Engineer: The target is GrlR, a negative regulator of the type III secretion system in Enterobacterales.

Target sequence: MKNGLYAVNFRSNNQDYGSGIVSVNNDAVNGGDFGFYYQGKFSGNQIKLSVRQFNSNAQSVFGPLNNFHLILSISDEGNNGYLLEGHVAENASFRLQVTAKKVADLTC

Starting minibinder: SINPTKKEALKAVFRYLSENPKYRGFYDVFRGDGDDDDYEVTRRSKIKDGKEVVDVEIERKDLEMSMRLIIERENGEFKAYAN

Predicted complex (target, then binder):
């Protein structure tokens, strides 16, 4: 995944979609939304993303889970866009899709 | 204050997960063969909709997985639900 600041949008099969912001720097992913932050590092075309709640008023798309992991595989969609697909590491029946669009270069 | 013990909190949370069909998969993983000692439970009293409730975070450290629920006392027992 190319370095940059990305707007991300996600859809869960069990919940409505949401959005967030991530930075990508040398395969390291750091980002968040209103309620959760996410961290991980790509290994090839796959990432195990740690998802942790920081806002007690937010609810995850997966119900009461406030700390969990995602296993996602990435595809290049062209025009600085990517599709990520996968599932909750702790229960593969909870699948999701993430679209990522570069919105800026990183500072420094 | 109306604070559940660790055992009471785990019982209430596991009951909620097991009785809700969409969370049954999480119940199977998070409960598994776990003993009470496999969990760290943090409890905080708070006010929700004018009522005193307990915000409970339950971590299973070997899985690096945790859940957060609300527990309130109802008719002499503790009931858990997602916030």
């Amino acid at each position: 995944m190319k370095n940059g600041l990305y707007a991300v949008n996600f859809r869960s099969n069990n919940q409505d979609y949401g959005s967030g912001i991530v930075s990508v720097n040398n395969d390291a992913v750091n980002g968040g939304d209103f309620g959760f932050y996410y961290q991980g590092k790509f290994s090839g075309n796959q990432i195990k993303l740690s998802v942790r709640q920081f806002n007690s008023n937010a609810q995850s798309v997966f119900g009461p889970l406030n700390n969990f992991h995602l296993i996602l595989s990435i595809s290049d969609e062209g025009n600085n866009g990517y599709l990520l697909e996968g599932h909750v590491a702790e229960n593969a029946s909870f699948r999701l899709q993430v679209t990522a669009k570069k919105v800026a270069d990183l500072t420094c | 204050s109306i604070n559940p013990t660790k055992k009471e909190a785990l019982k209430a949370v596991f009951r909620y997960l097991s009785e809700n069909p969409k969370y049954r998969g999480f119940y199977d993983v998070f409960r598994g063969d776990g003993d009470d000692d496999d969990y760290e439970v943090t409890r905080r009293s708070k006010i929700k909709d004018g009522k005193e409730v307990v915000d409970v975070e339950i971590e299973r450290k070997d899985l690096e997985m945790s859940m957060r629920l609300i527990i309130e006392r109802e008719n002499g027992e503790f009931k858990a639900y997602a916030n």

Analyst: Every structure here is a prediction, and every binding outcome is inferred from those structures, not measured.

Engineer: The first variant carries Lys22Gln and Tyr23Thr in a binder loop. Lys22 grazes target Phe94, and Tyr23 rests on target Gly63 and Pro64. What happens?

Analyst: Predicted affinity increases, making this the incumbent. Gln22 still grazes Phe94, and Thr23 keeps only Pro64. Binder Phe26 takes over from Val29 against target Glu90, so the helix may sit better, but neither mutation can be credited alone.

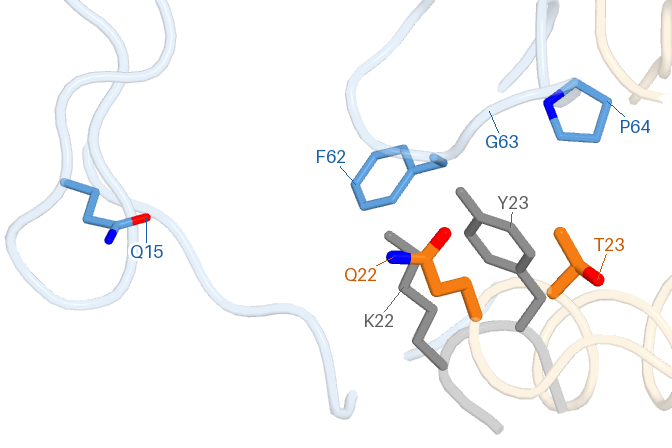
Tyr23Thr and Lys22Gln near target Gly63 and Pro64, with old side chains gray, new ones orange and target residues blue. In every panel, a dashed line is a polar contact in that particular model; some don't hold up in repeat predictions, and the text doesn't count them.

Engineer: What about Leu17Trp and Met67Leu? Leu17, in helix 1, brushes target Pro64. Met67, in strand 3, lies against target Pro64 and Leu65 and makes a backbone hydrogen bond to Asn66.

Analyst: The variant is far less likely to bind, by the model, and has no reliable placement. Tryptophan may be too bulky, or branched leucine may fit less well than flexible methionine.

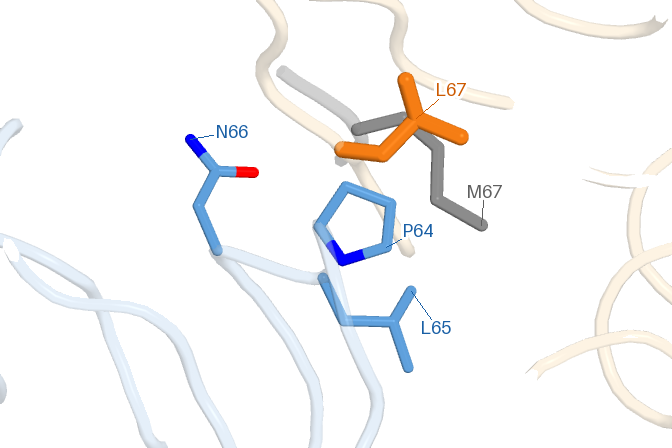
Met67Leu beside target Pro64, Leu65 and Asn66.

Engineer: In helix 2, Gly25 skims target Asn91, while Phe26 nestles among target Phe62, Leu65, Val88, Glu90, Asn91 and Phe94. How do Gly25Lys and Phe26Asn fare?

Analyst: They badly underperform in silico, leaving no trustworthy complex. A small polar amide probably suits that largely hydrophobic patch poorly, though the lysine may contribute.

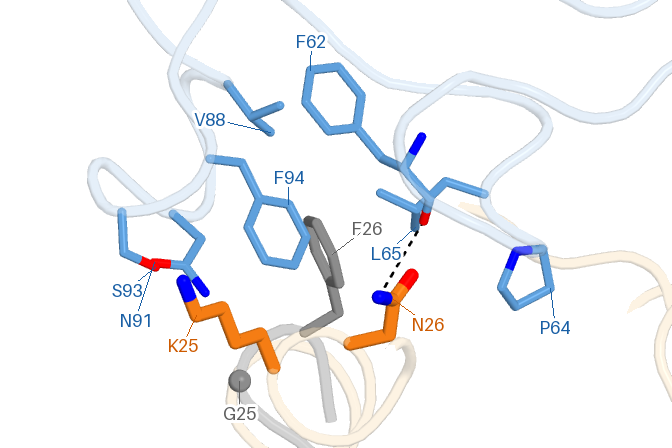
Phe26Asn and Gly25Lys with target Phe62, Leu65, Asn91 and Phe94.

Engineer: Suppose Phe26Leu changes that same ring, alongside Glu57Gln in strand 2, where Glu57 hydrogen-bonds to target Asn66?

Analyst: Predicted affinity decreases. Gln57 keeps the bond, and binder Val29 gains target Asn91. Leu26 touches target Pro64, Leu65 and Phe94 but loses Phe62, Val88, Glu90 and Asn91. Reduced coverage may matter in this setting, as may the lost charge at binder position 57.

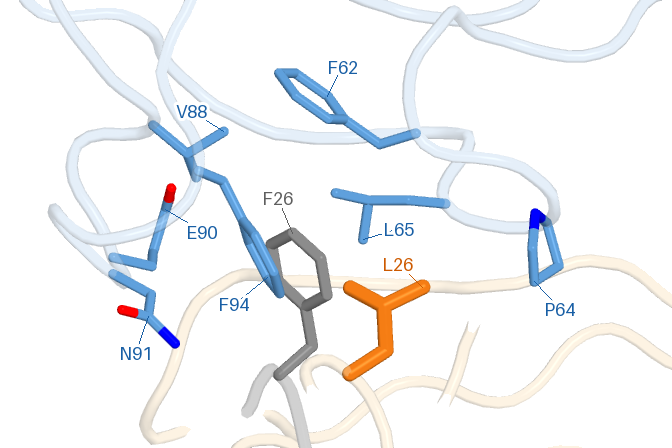
Phe26Leu among target Phe62, Pro64, Leu65 and Phe94.

Engineer: And Phe26Tyr with Glu57Gln, starting from the same patch contacts and hydrogen bond?

Analyst: This pair is predicted to be harmful. Gln57 again bonds to target Asn66, while Tyr26 retains only target Leu65 and Asn91. The hydroxyl may displace the ring here, but Glu57Gln could explain both setbacks.

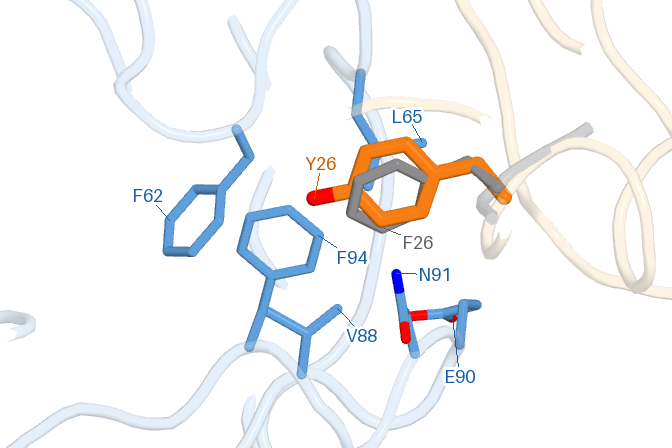
Phe26Tyr among target Leu65, Glu90, Asn91 and Phe94.

Engineer: Next come Ser66Val and Met67Tyr. Binder Ser66 pairs its backbone with target Asn66 and Asn67 and makes further hydrogen bonds to both. Binder Met67 covers target Pro64 and Leu65.

Analyst: Predicted affinity drops sharply, and the binder's position becomes uncertain. Valine lacks serine's hydroxyl and tyrosine adds rigid bulk, so either could upset the strand pairing.

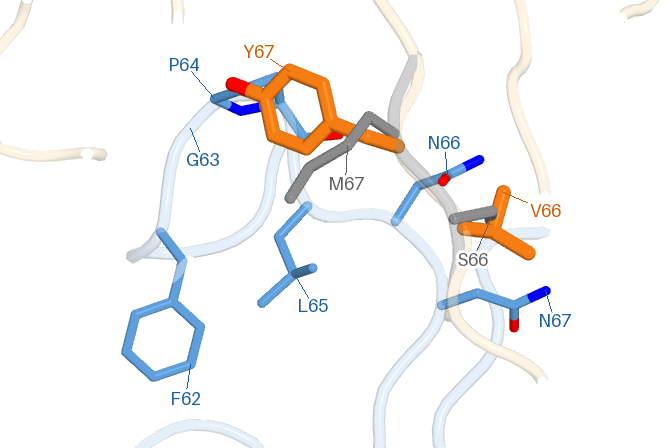
Ser66Val and Met67Tyr, overlaid on the earlier design's pose, by target Pro64, Leu65, Asn66 and Asn67.

Engineer: What of Gly25Leu, Gly34Ala and Glu64Asp? Gly25 skims target Asn91, loop residue Gly34 has no lasting contact, and Glu64 in strand 3 brushes target Asn67, Phe68 and His69.

Analyst: The variant underperforms in silico. Leu25 makes a backbone hydrogen bond to Asn91 and meets target Phe94, while Ala34 stays free. Asp64 forms a salt bridge with target Arg52 and hydrogen bonds with Asn67 and His69. These added contacts do not explain the decline.

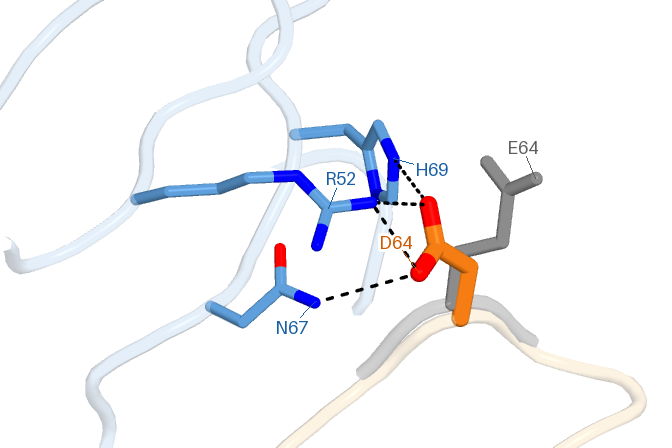
Glu64Asp with target Arg52, Asn67 and His69.

Engineer: Arg68, in strand 3, hydrogen-bonds to target Gln53, lies along Ser56 and Asn66, and pairs its backbone with Pro64. Binder loop residue Ala82 grazes target Gln59. What do Arg68Leu and Ala82Thr do?

Analyst: They make binding less likely, by the model. Leu68 keeps everything except the Gln53 bond, Thr82 reaches Pro64, and binder Phe26 loses target Glu90. Leucine's side chain cannot hydrogen-bond, which plausibly contributes.

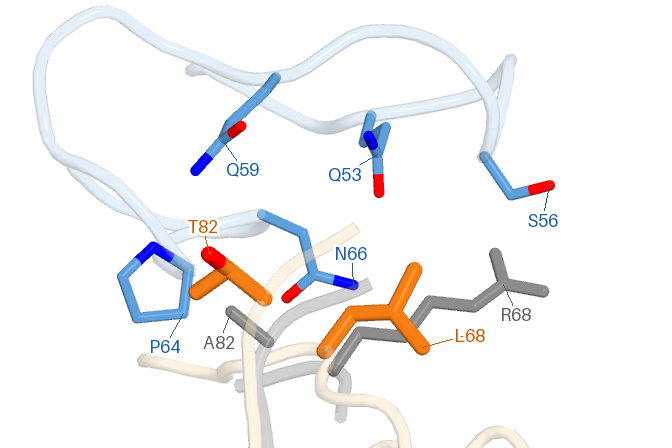
Arg68Leu and Ala82Thr near target Gln53, Ser56, Gln59 and Pro64.

Engineer: Now Gln22Arg joins Gly25Leu and Glu64Asp. The old residues lightly touch target Phe94, Asn91 and the Asn67 to His69 stretch, respectively.

Analyst: That combination is predicted to be very harmful. Leu25 again meets Asn91 and Phe94, and Asp64 bridges to target Arg52. Arg22 now skims target Gln59 through Gly63, and binder Asn83 bonds to the backbone of target Ser56. Arginine may unsettle the loop, though the contacts give no clear cause.

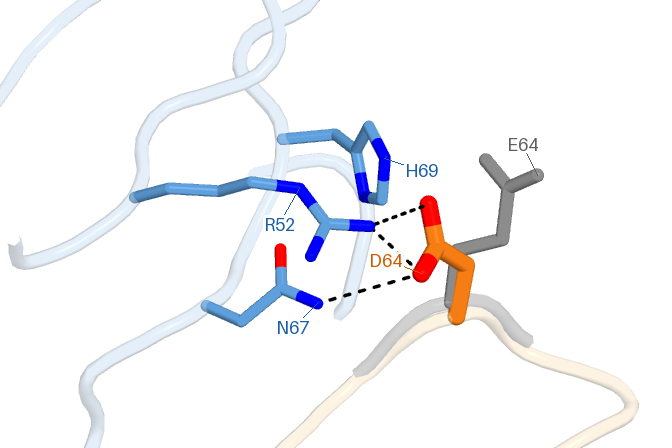
Glu64Asp beside target Arg52, Asn67 and His69.

Engineer: How about Leu63Met and Leu69Met? Leu63, in a loop, brushes target His69 and Glu90. Leu69, in strand 3, presses against target Pro64.

Analyst: The variant underperforms heavily in silico, with no dependable binding arrangement. Flexible methionines may support the strand less well than leucines, but their effects cannot be separated.

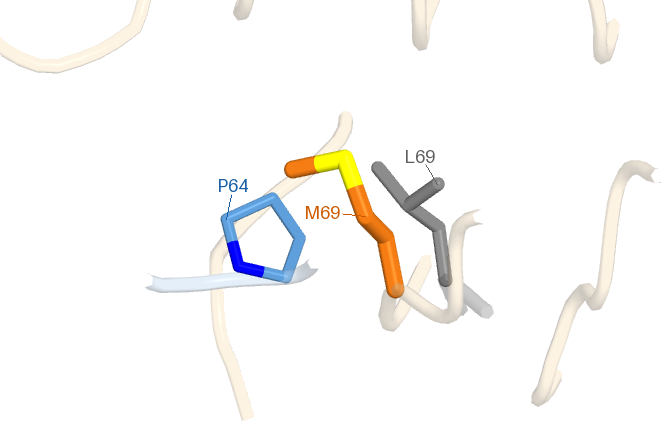
Leu69Met next to target Pro64.

Engineer: Consider Phe26Gln, Ser66Phe and Arg68Met. Phe26 fills the target's hydrophobic patch, Ser66 bonds to its Asn66 and Asn67, and Arg68 bonds to its Gln53 and Pro64.

Analyst: Binding becomes much less likely, by the model, and no placement is convincing. Putting a polar group in the patch while stripping the strand of hydrogen-bonding side chains probably weakens both regions.

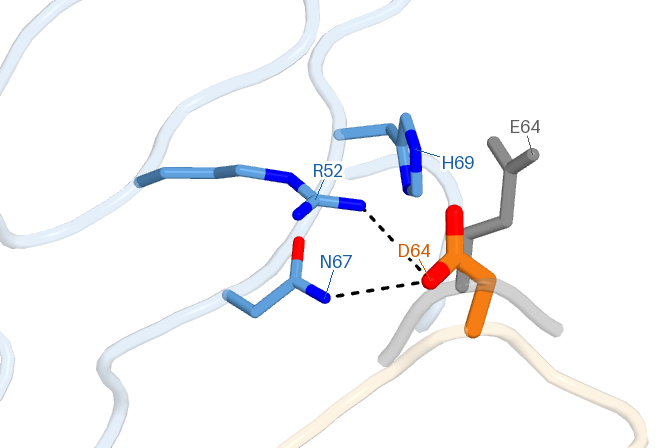
Phe26Gln amid target Phe62, Leu65, Val88 and Phe94.

Engineer: And Phe26Trp, Val29Ala and Glu64Gln? Phe26 occupies that patch, its helix neighbour Val29 grazes target Glu90, and Glu64 skims target Asn67 through His69.

Analyst: Predicted affinity decreases steeply, with no reliable contacts to inspect. Tryptophan may be too large for the site, although the other mutations could share the blame.

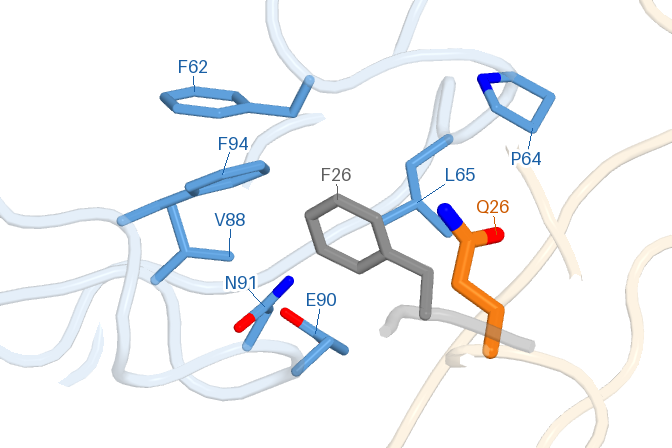
Phe26Gln amid target Phe62, Leu65, Val88 and Phe94.



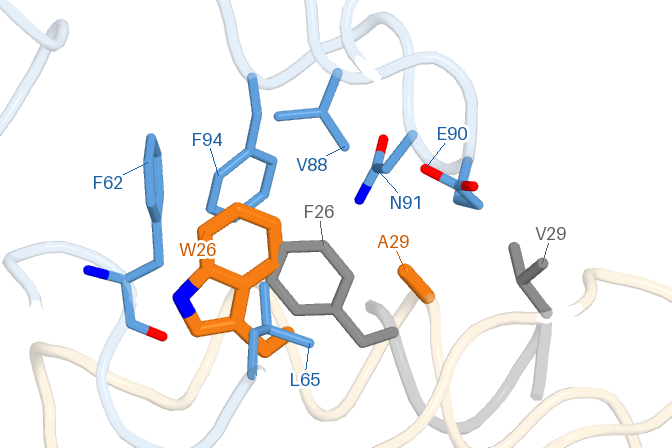
Phe26Trp and Val29Ala near target Leu65, Glu90 and Phe94.

Engineer: What follows from Thr23Tyr, Phe26Tyr and Met65Ser? Thr23 touches target Pro64, Phe26 spans the patch, and Met65 in strand 3 lies against target Leu65 and Glu90.

Analyst: This variant outperforms in silico and becomes the incumbent. The restored Tyr23 spans target Pro64 and Phe94, and Tyr26 meets target Leu65, Glu90 and Asn91. Ser65 hydrogen-bonds to the backbone of target Asn67, and both it and binder Val29 touch Glu90. A smaller residue at 65 may make room for Tyr26. Given the earlier results at 23 and 26, these positions seem to depend on their companions.

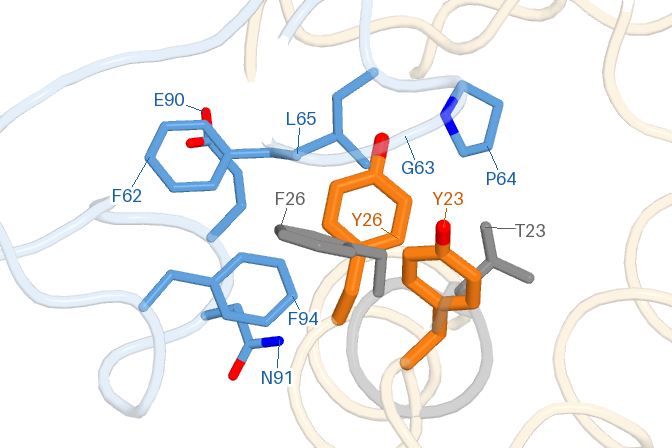
Phe26Tyr and Thr23Tyr with target Pro64, Leu65, Glu90, Asn91 and Phe94.

Engineer: From there, what about Gly25Leu and Tyr26Leu? Gly25 only brushes target Glu90 and Asn91, while Tyr26 rests against both and target Leu65.

Analyst: The pair is predicted to be helpful and is carried forward. Leu25 covers target Asn91, Ala92 and Ser93. Leu26 keeps tyrosine's partners and adds target Pro64, though binder Ser65 loses its bond to target Asn67. Both leucines appear in earlier losing variants, so the benefit may come from covering the target's loops together in this background.

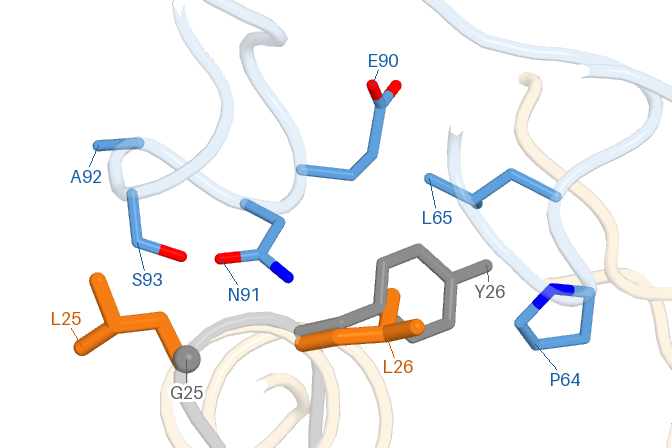
Tyr26Leu and Gly25Leu beside target Pro64, Leu65 and Glu90 through Ser93.

Engineer: How do Val29Arg, Gly34Ala and Glu64Asp compare? Val29 leans on target Glu90, Gly34 has no persistent partner, and Glu64 grazes target Arg52, Asn67 and His69.

Analyst: Predicted affinity is about unchanged, so the incumbent stays. Arg29 still meets Glu90, Ala34 remains free, and Asp64 forms a salt bridge with Arg52. Binder Tyr23 loses target Phe94 and binder Leu25 loses target Asn91, perhaps offsetting any gain.

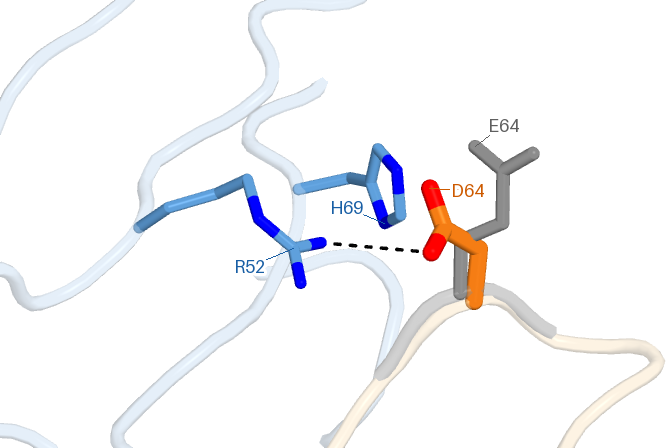
Glu64Asp near target Arg52 and His69.

Engineer: Which design is best overall?

Analyst: The one carrying Lys22Gln, Gly25Leu, Phe26Leu and Met65Ser relative to the start. It is far more likely to bind than the starting design, by the model, and its interface is confidently predicted.

Final sequence: SINPTKKEALKAVFRYLSENPQYRLLYDVFRGDGDDDDYEVTRRSKIKDGKEVVDVEIERKDLESSMRLIIERENGEFKAYAN

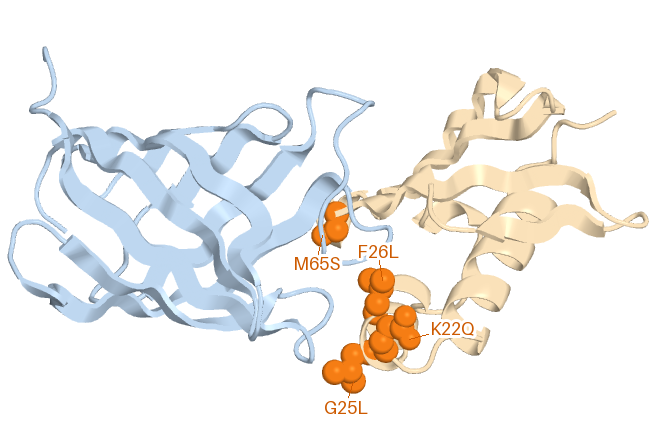
The whole final complex, with the target pale blue, the binder pale orange and side chains that differ from the start as orange spheres.

Engineer: What does this target want from a binder?

Analyst: The predictions favor a strand paired with target Pro64, Asn66 and Asn67. On the binder, that means small, polar Ser66, hydrophobic Met67 and Leu69 against Pro64, and Arg68 reaching target Gln53. Binder Glu57 bonds to both asparagines, and Ser65 to target Glu90.

They also favor hydrophobic coverage beside the strand: binder Tyr23 across target Pro64 and Phe94, and leucines at 25 and 26 together spanning target Leu65 and the Glu90 to Ser93 loop. Binder Gln22 and Val29 add contacts at the edges. These residues are best chosen as a group.

The predictions disfavor variants with an amide or tryptophan at binder position 26, or a hydrophobic replacement for Ser66, though each comes with other mutations. Extra contacts alone are a poor guide, since no variant with the salt bridge to target Arg52 improves predicted affinity.